Target, holo-[acyl-carrier-protein] synthase from Halarsenatibacteraceae: MIIGHGVDIVEIARVENILNRFPDRFMSRVFTEEEKKYCRNQVVPAESFSARLAAKEAVYKALSPEIDILYWQEIEVVCFPEQIGIPKLKLRGETENLEKRLGIKNWHLSLSHEREYAAASVIAEGGD

Starting minibinder, 87 residues: MTEFEKLSKEEAKEVLEKFKKAGLKRYNLLKLLEKYGDYVPIEEILDFGPGFEAYVVGDEEEILVFYIFFPKSGKGNRVRVKKSDRQ

Predicted complex (target, then binder):
Amino acid sequence: MIIGHGVDIVEIARVENILNRFPDRFMSRVFTEEEKKYCRNQVVPAESFSARLAAKEAVYKALSPEIDILYWQEIEVVCFPEQIGIPKLKLRGETENLEKRLGIKNWHLSLSHEREYAAASVIAEGGD
Amino acid sequence: MTEFEKLSKEEAKEVLEKFKKAGLKRYNLLKLLEKYGDYVPIEEILDFGPGFEAYVVGDEEEILVFYIFFPKSGKGNRVRVKKSDRQ
Repeated sequence: MIIGHGVDIVEIARVENILNRFPDRFMSRVFTEEEKKYCRNQVVPAESFSARLAAKEAVYKALSPEIDILYWQEIEVVCFPEQIGIPKLKLRGETENLEKRLGIKNWHLSLSHEREYAAASVIAEGGD
Repeated sequence: MTEFEKLSKEEAKEVLEKFKKAGLKRYNLLKLLEKYGDYVPIEEILDFGPGFEAYVVGDEEEILVFYIFFPKSGKGNRVRVKKSDRQ
């Protein structure tokens, strides 16, 4: 059962500028330490950061209107080294509690970037 | 000086209507930080999470005022910032 879906697109150059200007005040508040570690190791870090920002916005769109506040750090994009680079969503804290209350059992995440833009698509799937 | 105030839903609706009728520019997170990042209290704004829309008044004044709205819940916040405190 599909409970929600969301999509978001961001301009990579804009995200890169903001990351450079506010590394502590923005980057460290939006992205987890693991996300920063992964993204900084990519050939073009700004593309990976941008896709993750889009993913967090897409999660918000998939879960509204049942929420007032969602926490950036509680929405984490994980890439396991052994899993051929397929990204997964992990929710934590209060956002995970909301996930459970809504009956969400699985998230489906797709990330893409091309030239100037990065995008994320998410589907929240419930059980029986 | 940074002053935060939660608006009642009624006040938030009234203010938002005024801003839309006046044609004020609507800011998402990235555009807000791009133009006002040196002044906006980024830490507190990010505590509101994704999905807000912002409006800014007082750009030519000493006190800059950020209005942060969440369209789906109807909630709104007002944040007053003295420009000299942010330099």

The site on the target combined a hydrophobic patch (I18, F22, F26, V30, L53, W72), several arginines (R14, R21, R25, R29) and a loop running from L63 to Y71. The binder engaged it mainly through helices 2 and 3 and nearby loops. All structures and outcomes here were computed, and none was tested experimentally. Substitutions were made in the binder, each time on the incumbent, the best design so far.

Design 1 was L30I/D47L/S73H/K75Y. L30 had packed against target V10, V15 and L53, K75 had paired with target D68, and D47 and S73 had made only glancing contact. Carrying these substitutions, the binder was predicted to bind worse than the starting design. I30 shifted toward target R14, I18 and F26, while H73 and Y75 met the target loop. The new contacts apparently did not compensate for those lost.

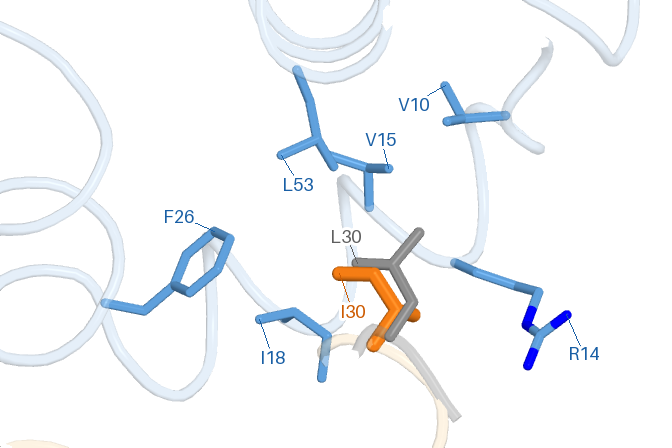
L30I, with the old side chain in gray, the new in orange, and target V10, R14, V15, I18, F26 and L53 in blue. Dashes in these pictures mark polar contacts in a single prediction; the description keeps to bonds found in a majority of the models.

Design 2, E34D, shortened a helix 2 residue that had a salt bridge to target R14 and a backbone hydrogen bond to R21. In this variant, predicted recognition of the target was far poorer. D34 kept only the salt bridge, and the binder sat differently, perhaps because the shorter side chain could not support the original arrangement in this background.

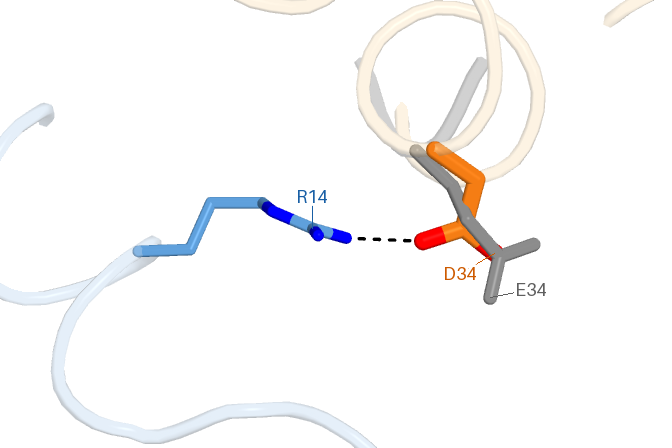
E34D beside target R14, with the old binder laid onto the new pose.

Design 3, L46V, changed a helix 3 leucine nestled among target F26, R29, V30 and W72. My read of the prediction: probably a loss in affinity. V46 held no lasting contact, and helix 2 also lost some packing. The shorter, beta-branched valine likely could not reach into the patch.

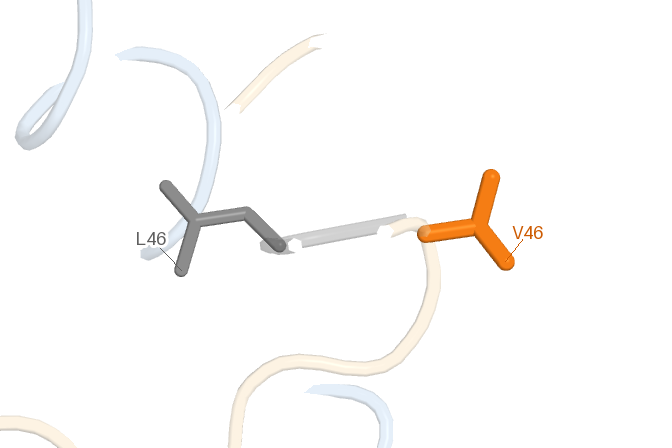
L46V, with the old binder laid onto the new pose.

Design 4 was F48Y/P50I. F48 had grazed target I69 and L70, while P50 had rested on target Y60, L70 and W72. Its status: predicted affinity greatly diminished versus the incumbent. Both new residues only skimmed the target loop. Losing the proline's packing was a plausible cause, though the substitutions were not separated.

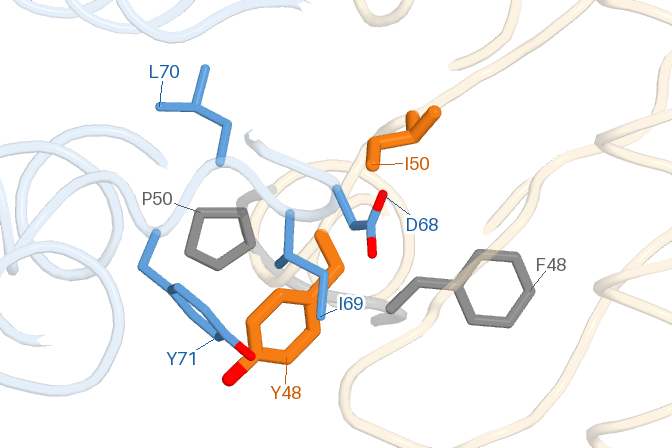
F48Y/P50I near target D68, I69, L70 and Y71, with the old binder laid onto the new pose.

Design 5 was G37Q/K75Q. G37 had brushed target F22 and R25, and K75 had formed a salt bridge with target D68. With both glutamines, the binder was expected to bind far worse. Neither held a steady contact, and the pose changed. A side chain may have fitted poorly where glycine had been.

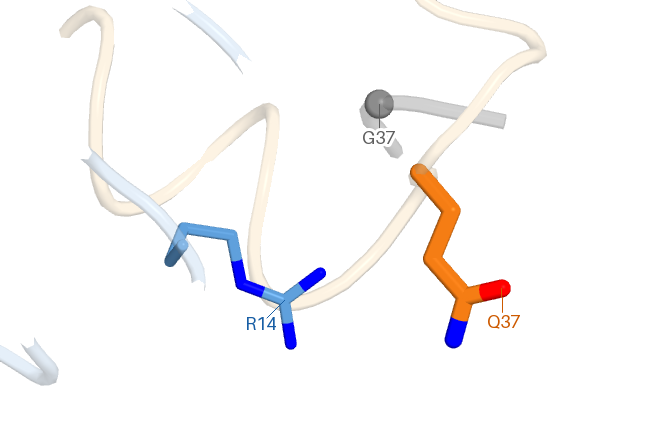
G37Q and target R14, with the old binder laid onto the new pose.

Design 6 was L30V/K31Q. L30 had contacted target V10, V15 and L53, and K31 had lain against target R14. Modelled recognition improved in this variant, which became the incumbent. V30 packed against target R14, Q31 scarcely reached it, and binder I42 and I45 gained backbone hydrogen bonds to target R29. Less bulk on helix 2 may have let helix 3 settle differently.

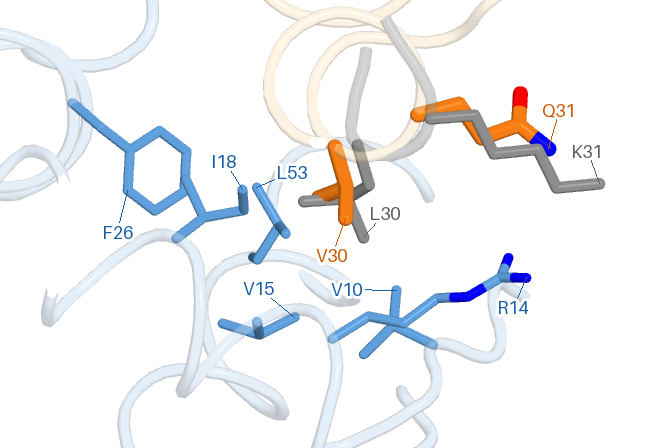
L30V/K31Q with target V10, R14, V15, I18, F26 and L53.

Design 7, E43P, replaced a helix 3 glutamate paired with target R25. I read the prediction as a probable large loss in affinity. P43 leaned on target R29, but the salt bridge and both recently gained hydrogen bonds disappeared. In this background, proline's restricted backbone may have misaligned the helix.

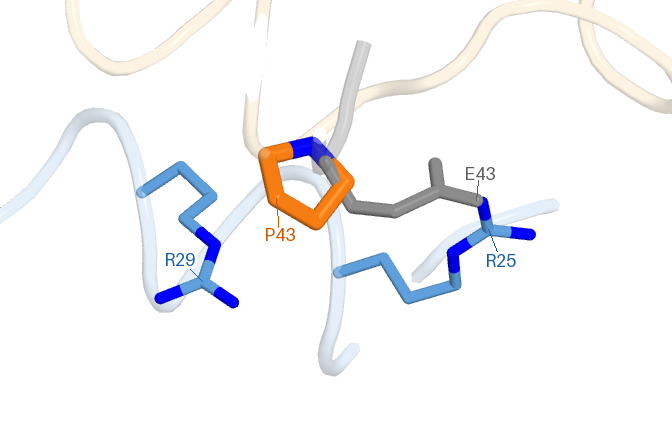
E43P with target R25 and R29.

Design 8 was V15I/E34D/V40I/E43P. Binder V15 had made no steady contact, E34 had engaged target R14 and R21, and V40 and E43 had both engaged target R25. Its status: computed affinity improved, and all four substitutions were carried forward. D34 formed salt bridges with both R14 and R21 of the target, and P43 packed against target R25 and R29. Two substitutions that had been very costly alone were thus accommodated together. I15 and I40 had no lasting target contact, but may have adjusted the binder's internal packing.

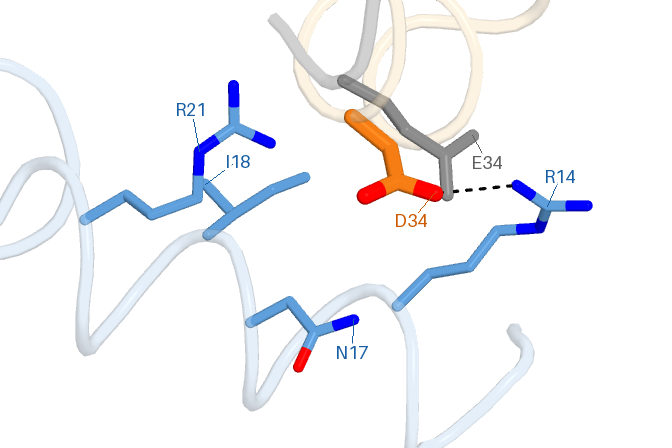
E34D with target R14, N17, I18 and R21.

Design 9 was L29K/L46Q. Both leucines had touched target W72, and L46 also target F26, R29 and V30. Carrying this pair, the binder was predicted to bind far worse than the incumbent. It could not be placed reliably on the target, probably because charged and polar groups are costly to bury against a hydrophobic patch.

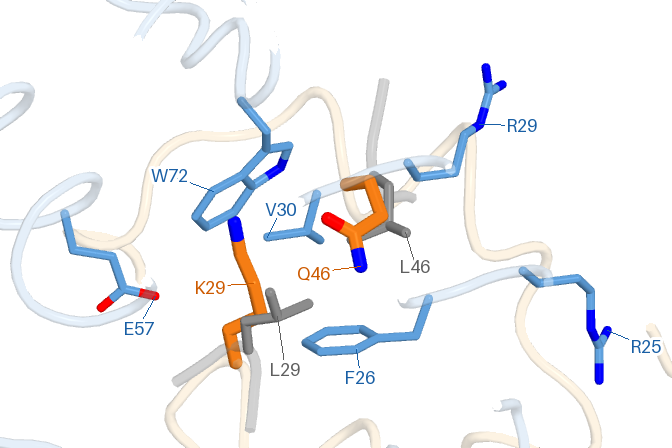
L29K/L46Q with target F26, R29, V30 and W72.

Design 10 was L29A/L33A/D38N/I42S. On the target, L29 had contacted W72, L33 had covered I18 and F26, D38 had paired with R21, and I42 had met F22 and R25. Predicted recognition was far poorer in this variant. The alanines kept their partners, but N38 lost the salt bridge, S42 disengaged, and binder L46 lost packing. Reduced hydrophobic burial and the missing charge could both have contributed.

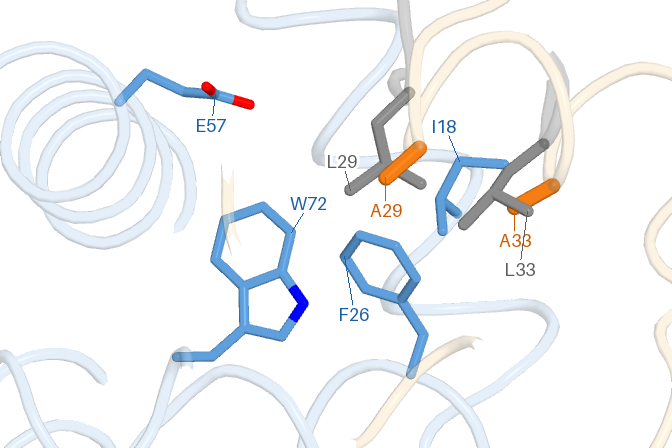
L29A/L33A with target I18, F26, E57 and W72.

Design 11 was V30A/L33F/L46F/K72Y. Binder V30 had touched target R14, V15 and I18, both leucines had sat on the hydrophobic patch, and K72 had lacked a steady partner. My read of the model: probably a large drop in affinity. A30 kept only target R14, F33 spread to target F22 and R25, F46 lost target F26, and Y72 met target Y60 and S64. The rings may have been too bulky for the patch.

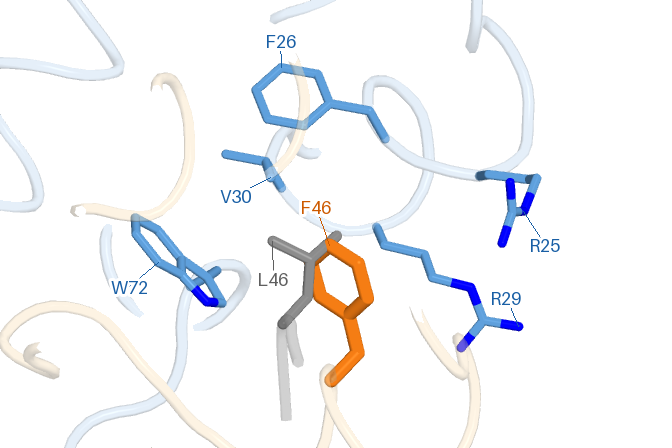
L46F with target R25, F26, R29, V30 and W72.

Design 12 was L33M/D34F. L33 had packed against target I18 and F26, and D34 had bridged target R14 and R21. Its status: expected affinity sharply diminished. M33 added target F22 and F34 lay against target V10, R14 and I18, but the salt bridges vanished and the binder shifted. Nonpolar contact seemed a poor exchange for an acid between two arginines.

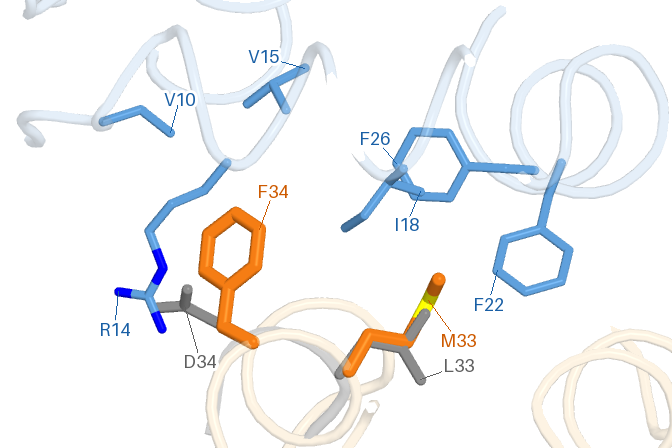
L33M/D34F with target V10, R14, I18, F22 and F26, the old binder laid onto the new pose.

Design 13 was P50V/K75E. P50 had touched target E57, Y60, L70 and W72, and K75 had paired with target D68. Carrying both, the binder was predicted to bind much like the incumbent, which stayed. V50 kept most of the packing and made a main-chain hydrogen bond with target L70, while E75 lost contact. Either the salt bridge mattered little or new bonds offset its loss.

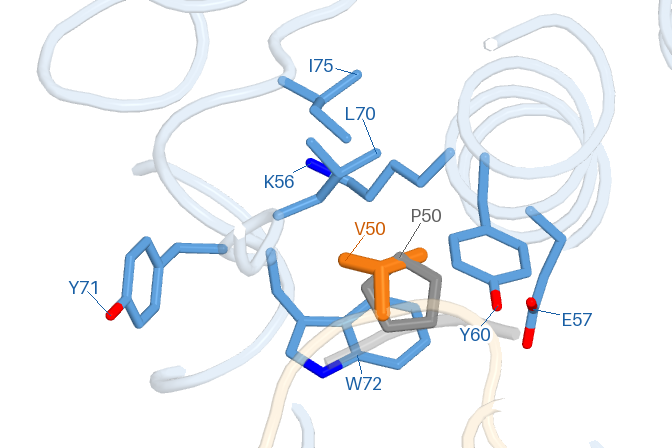
P50V with target E57, Y60, L70, Y71 and W72.

Design 14 was P43A/P50N. P43 had rested on target R25 and R29, and P50 on target E57, Y60, L70 and W72. In this variant, computed recognition was far poorer. A43 kept only target R29. N50 bonded to the backbone of target L70, as valine had, but lost target E57 and Y60. Thinner packing or added flexibility might have been responsible.

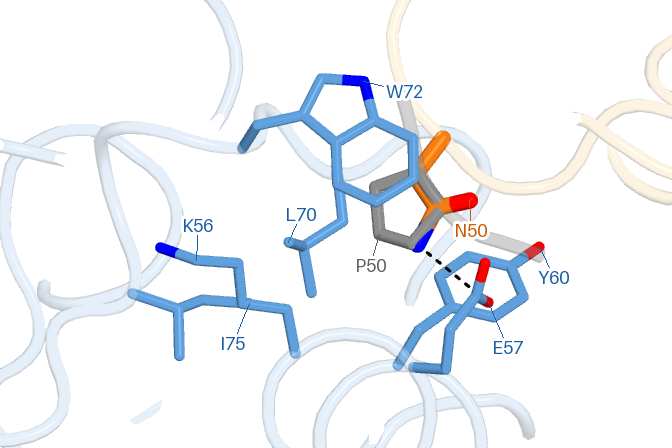
P50N with target E57, Y60, L70 and W72.

Design 15, F48L, replaced a ring that had only brushed target I69 and L70. My read: probably no real difference in predicted affinity, so the incumbent stayed. L48 still grazed target L70, consistent with a peripheral position that did not need an aromatic ring.

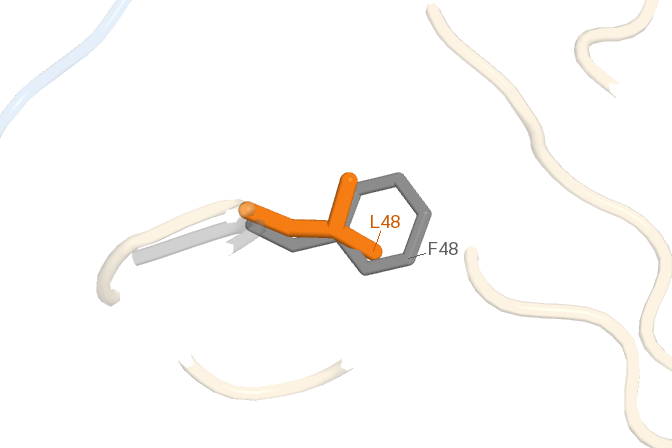
Close-up of binder substitution F48L.

Design 16 was V30G/D38M/D47Y/K72R. Binder V30 had packed against target R14, V15 and I18, D38 had paired with target R21, and D47 and K72 had made little or no contact. Its status: modelled affinity greatly diminished. No dependable pose emerged, so contacts could not explain the result, although glycine could have destabilized helix 2.

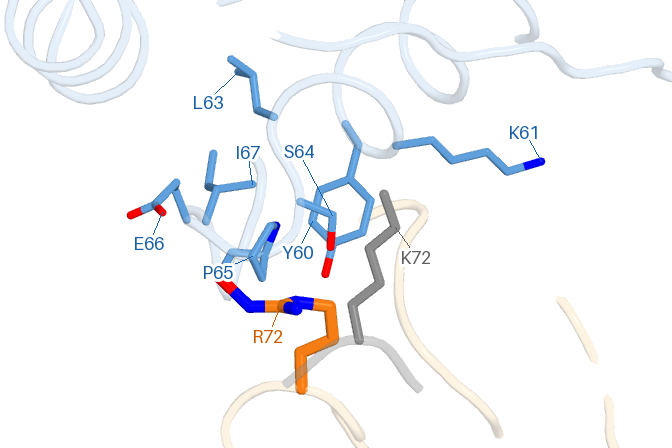
K72R with target Y60, K61 and L63 through I67.

Design 17, F70N, changed a strand 3 residue that had lain against target Y60. Carrying F70N, the binder was predicted to bind better, and it became the incumbent. N70 touched target I69, binder F52 reached target W72, and binder K72 gained a backbone hydrogen bond to target Y60. Removing the ring probably let the adjoining binder loop approach the target.

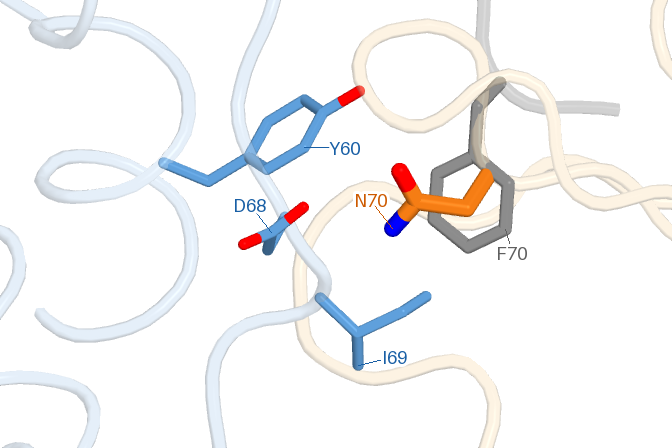
F70N with target Y60, D68 and I69.

Design 18 was V30L/F66V/K72H/N77Y. Binder V30 had contacted target R14, V15, I18 and L53, K72 had hydrogen-bonded to the backbone of target Y60, K61, L63 and I67, and F66 and N77 had lacked steady contacts. Predicted recognition in this variant was far poorer. L30 added target V10, but H72 retained only packing against target S64. Histidine likely lacked the reach and charge to engage those backbone carbonyls, though its effect was not isolated.

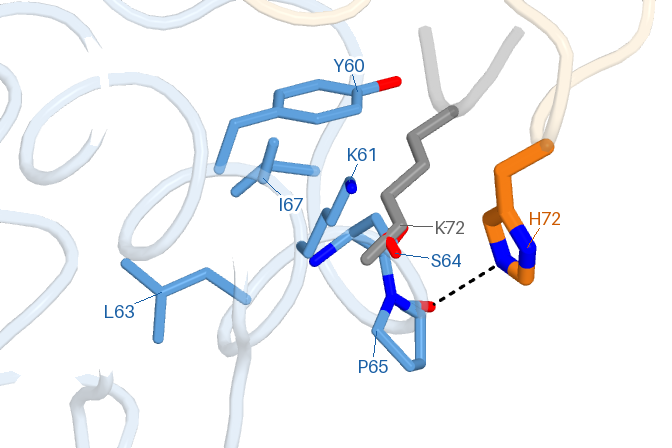
K72H with target Y60, K61, L63, S64, P65 and I67.

Design 19 was L33V/P71Q. L33 had covered target I18 and F26, and P71 had just reached target Y60. I read this as probably no real change in computed affinity, and the incumbent stayed. V33 kept both partners and added target F22, while Q71 remained marginal. A somewhat smaller aliphatic residue apparently sufficed at 33.

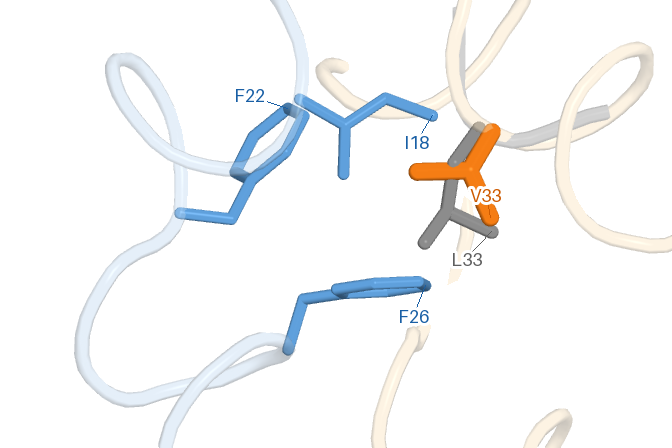
L33V with target I18, F22 and F26.

Design 17 was the best overall, carrying V15I/L30V/K31Q/E34D/V40I/E43P/F70N. It was predicted to bind far better than the start, with a confidently modelled interface.

Final sequence: MTEFEKLSKEEAKEILEKFKKAGLKRYNLVQLLDKYGDYIPIPEILDFGPGFEAYVVGDEEEILVFYIFNPKSGKGNRVRVKKSDRQ

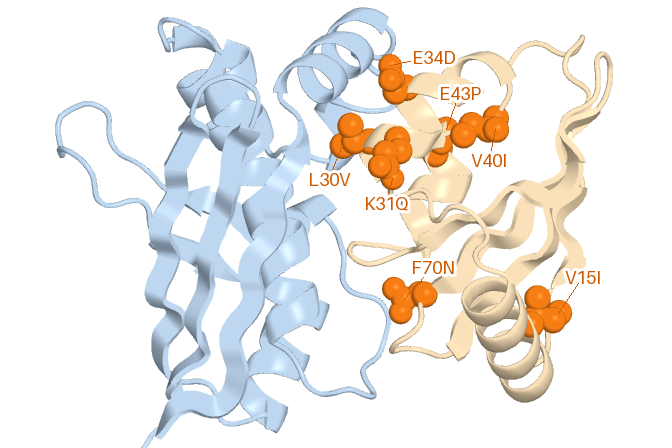
The final complex, with the target in pale blue, the binder in pale orange, and side chains that differ from the start as orange spheres.

The predictions favored medium-sized aliphatic residues over the target's hydrophobic patch, at binder positions 29, 30, 33, 42 and 46. Leucine at 46 had the clearest support, since even valine fell short. Acids at 34 and 38 suited target R14 and R21, although D34 and P43 were favored only when introduced together with I15 and I40. Proline or valine at 50 fitted against target L70 and W72. At the target loop, the predictions preferred asparagine to phenylalanine at binder 70, with lysine at 72 bonding to the target's backbone.

Designs fared poorly when they put polar, very small or aromatic residues at the aliphatic positions, removed the acids facing the arginines, or replaced K72. Most of that evidence came from combined substitutions, and what a substitution did could depend on the rest of the binder.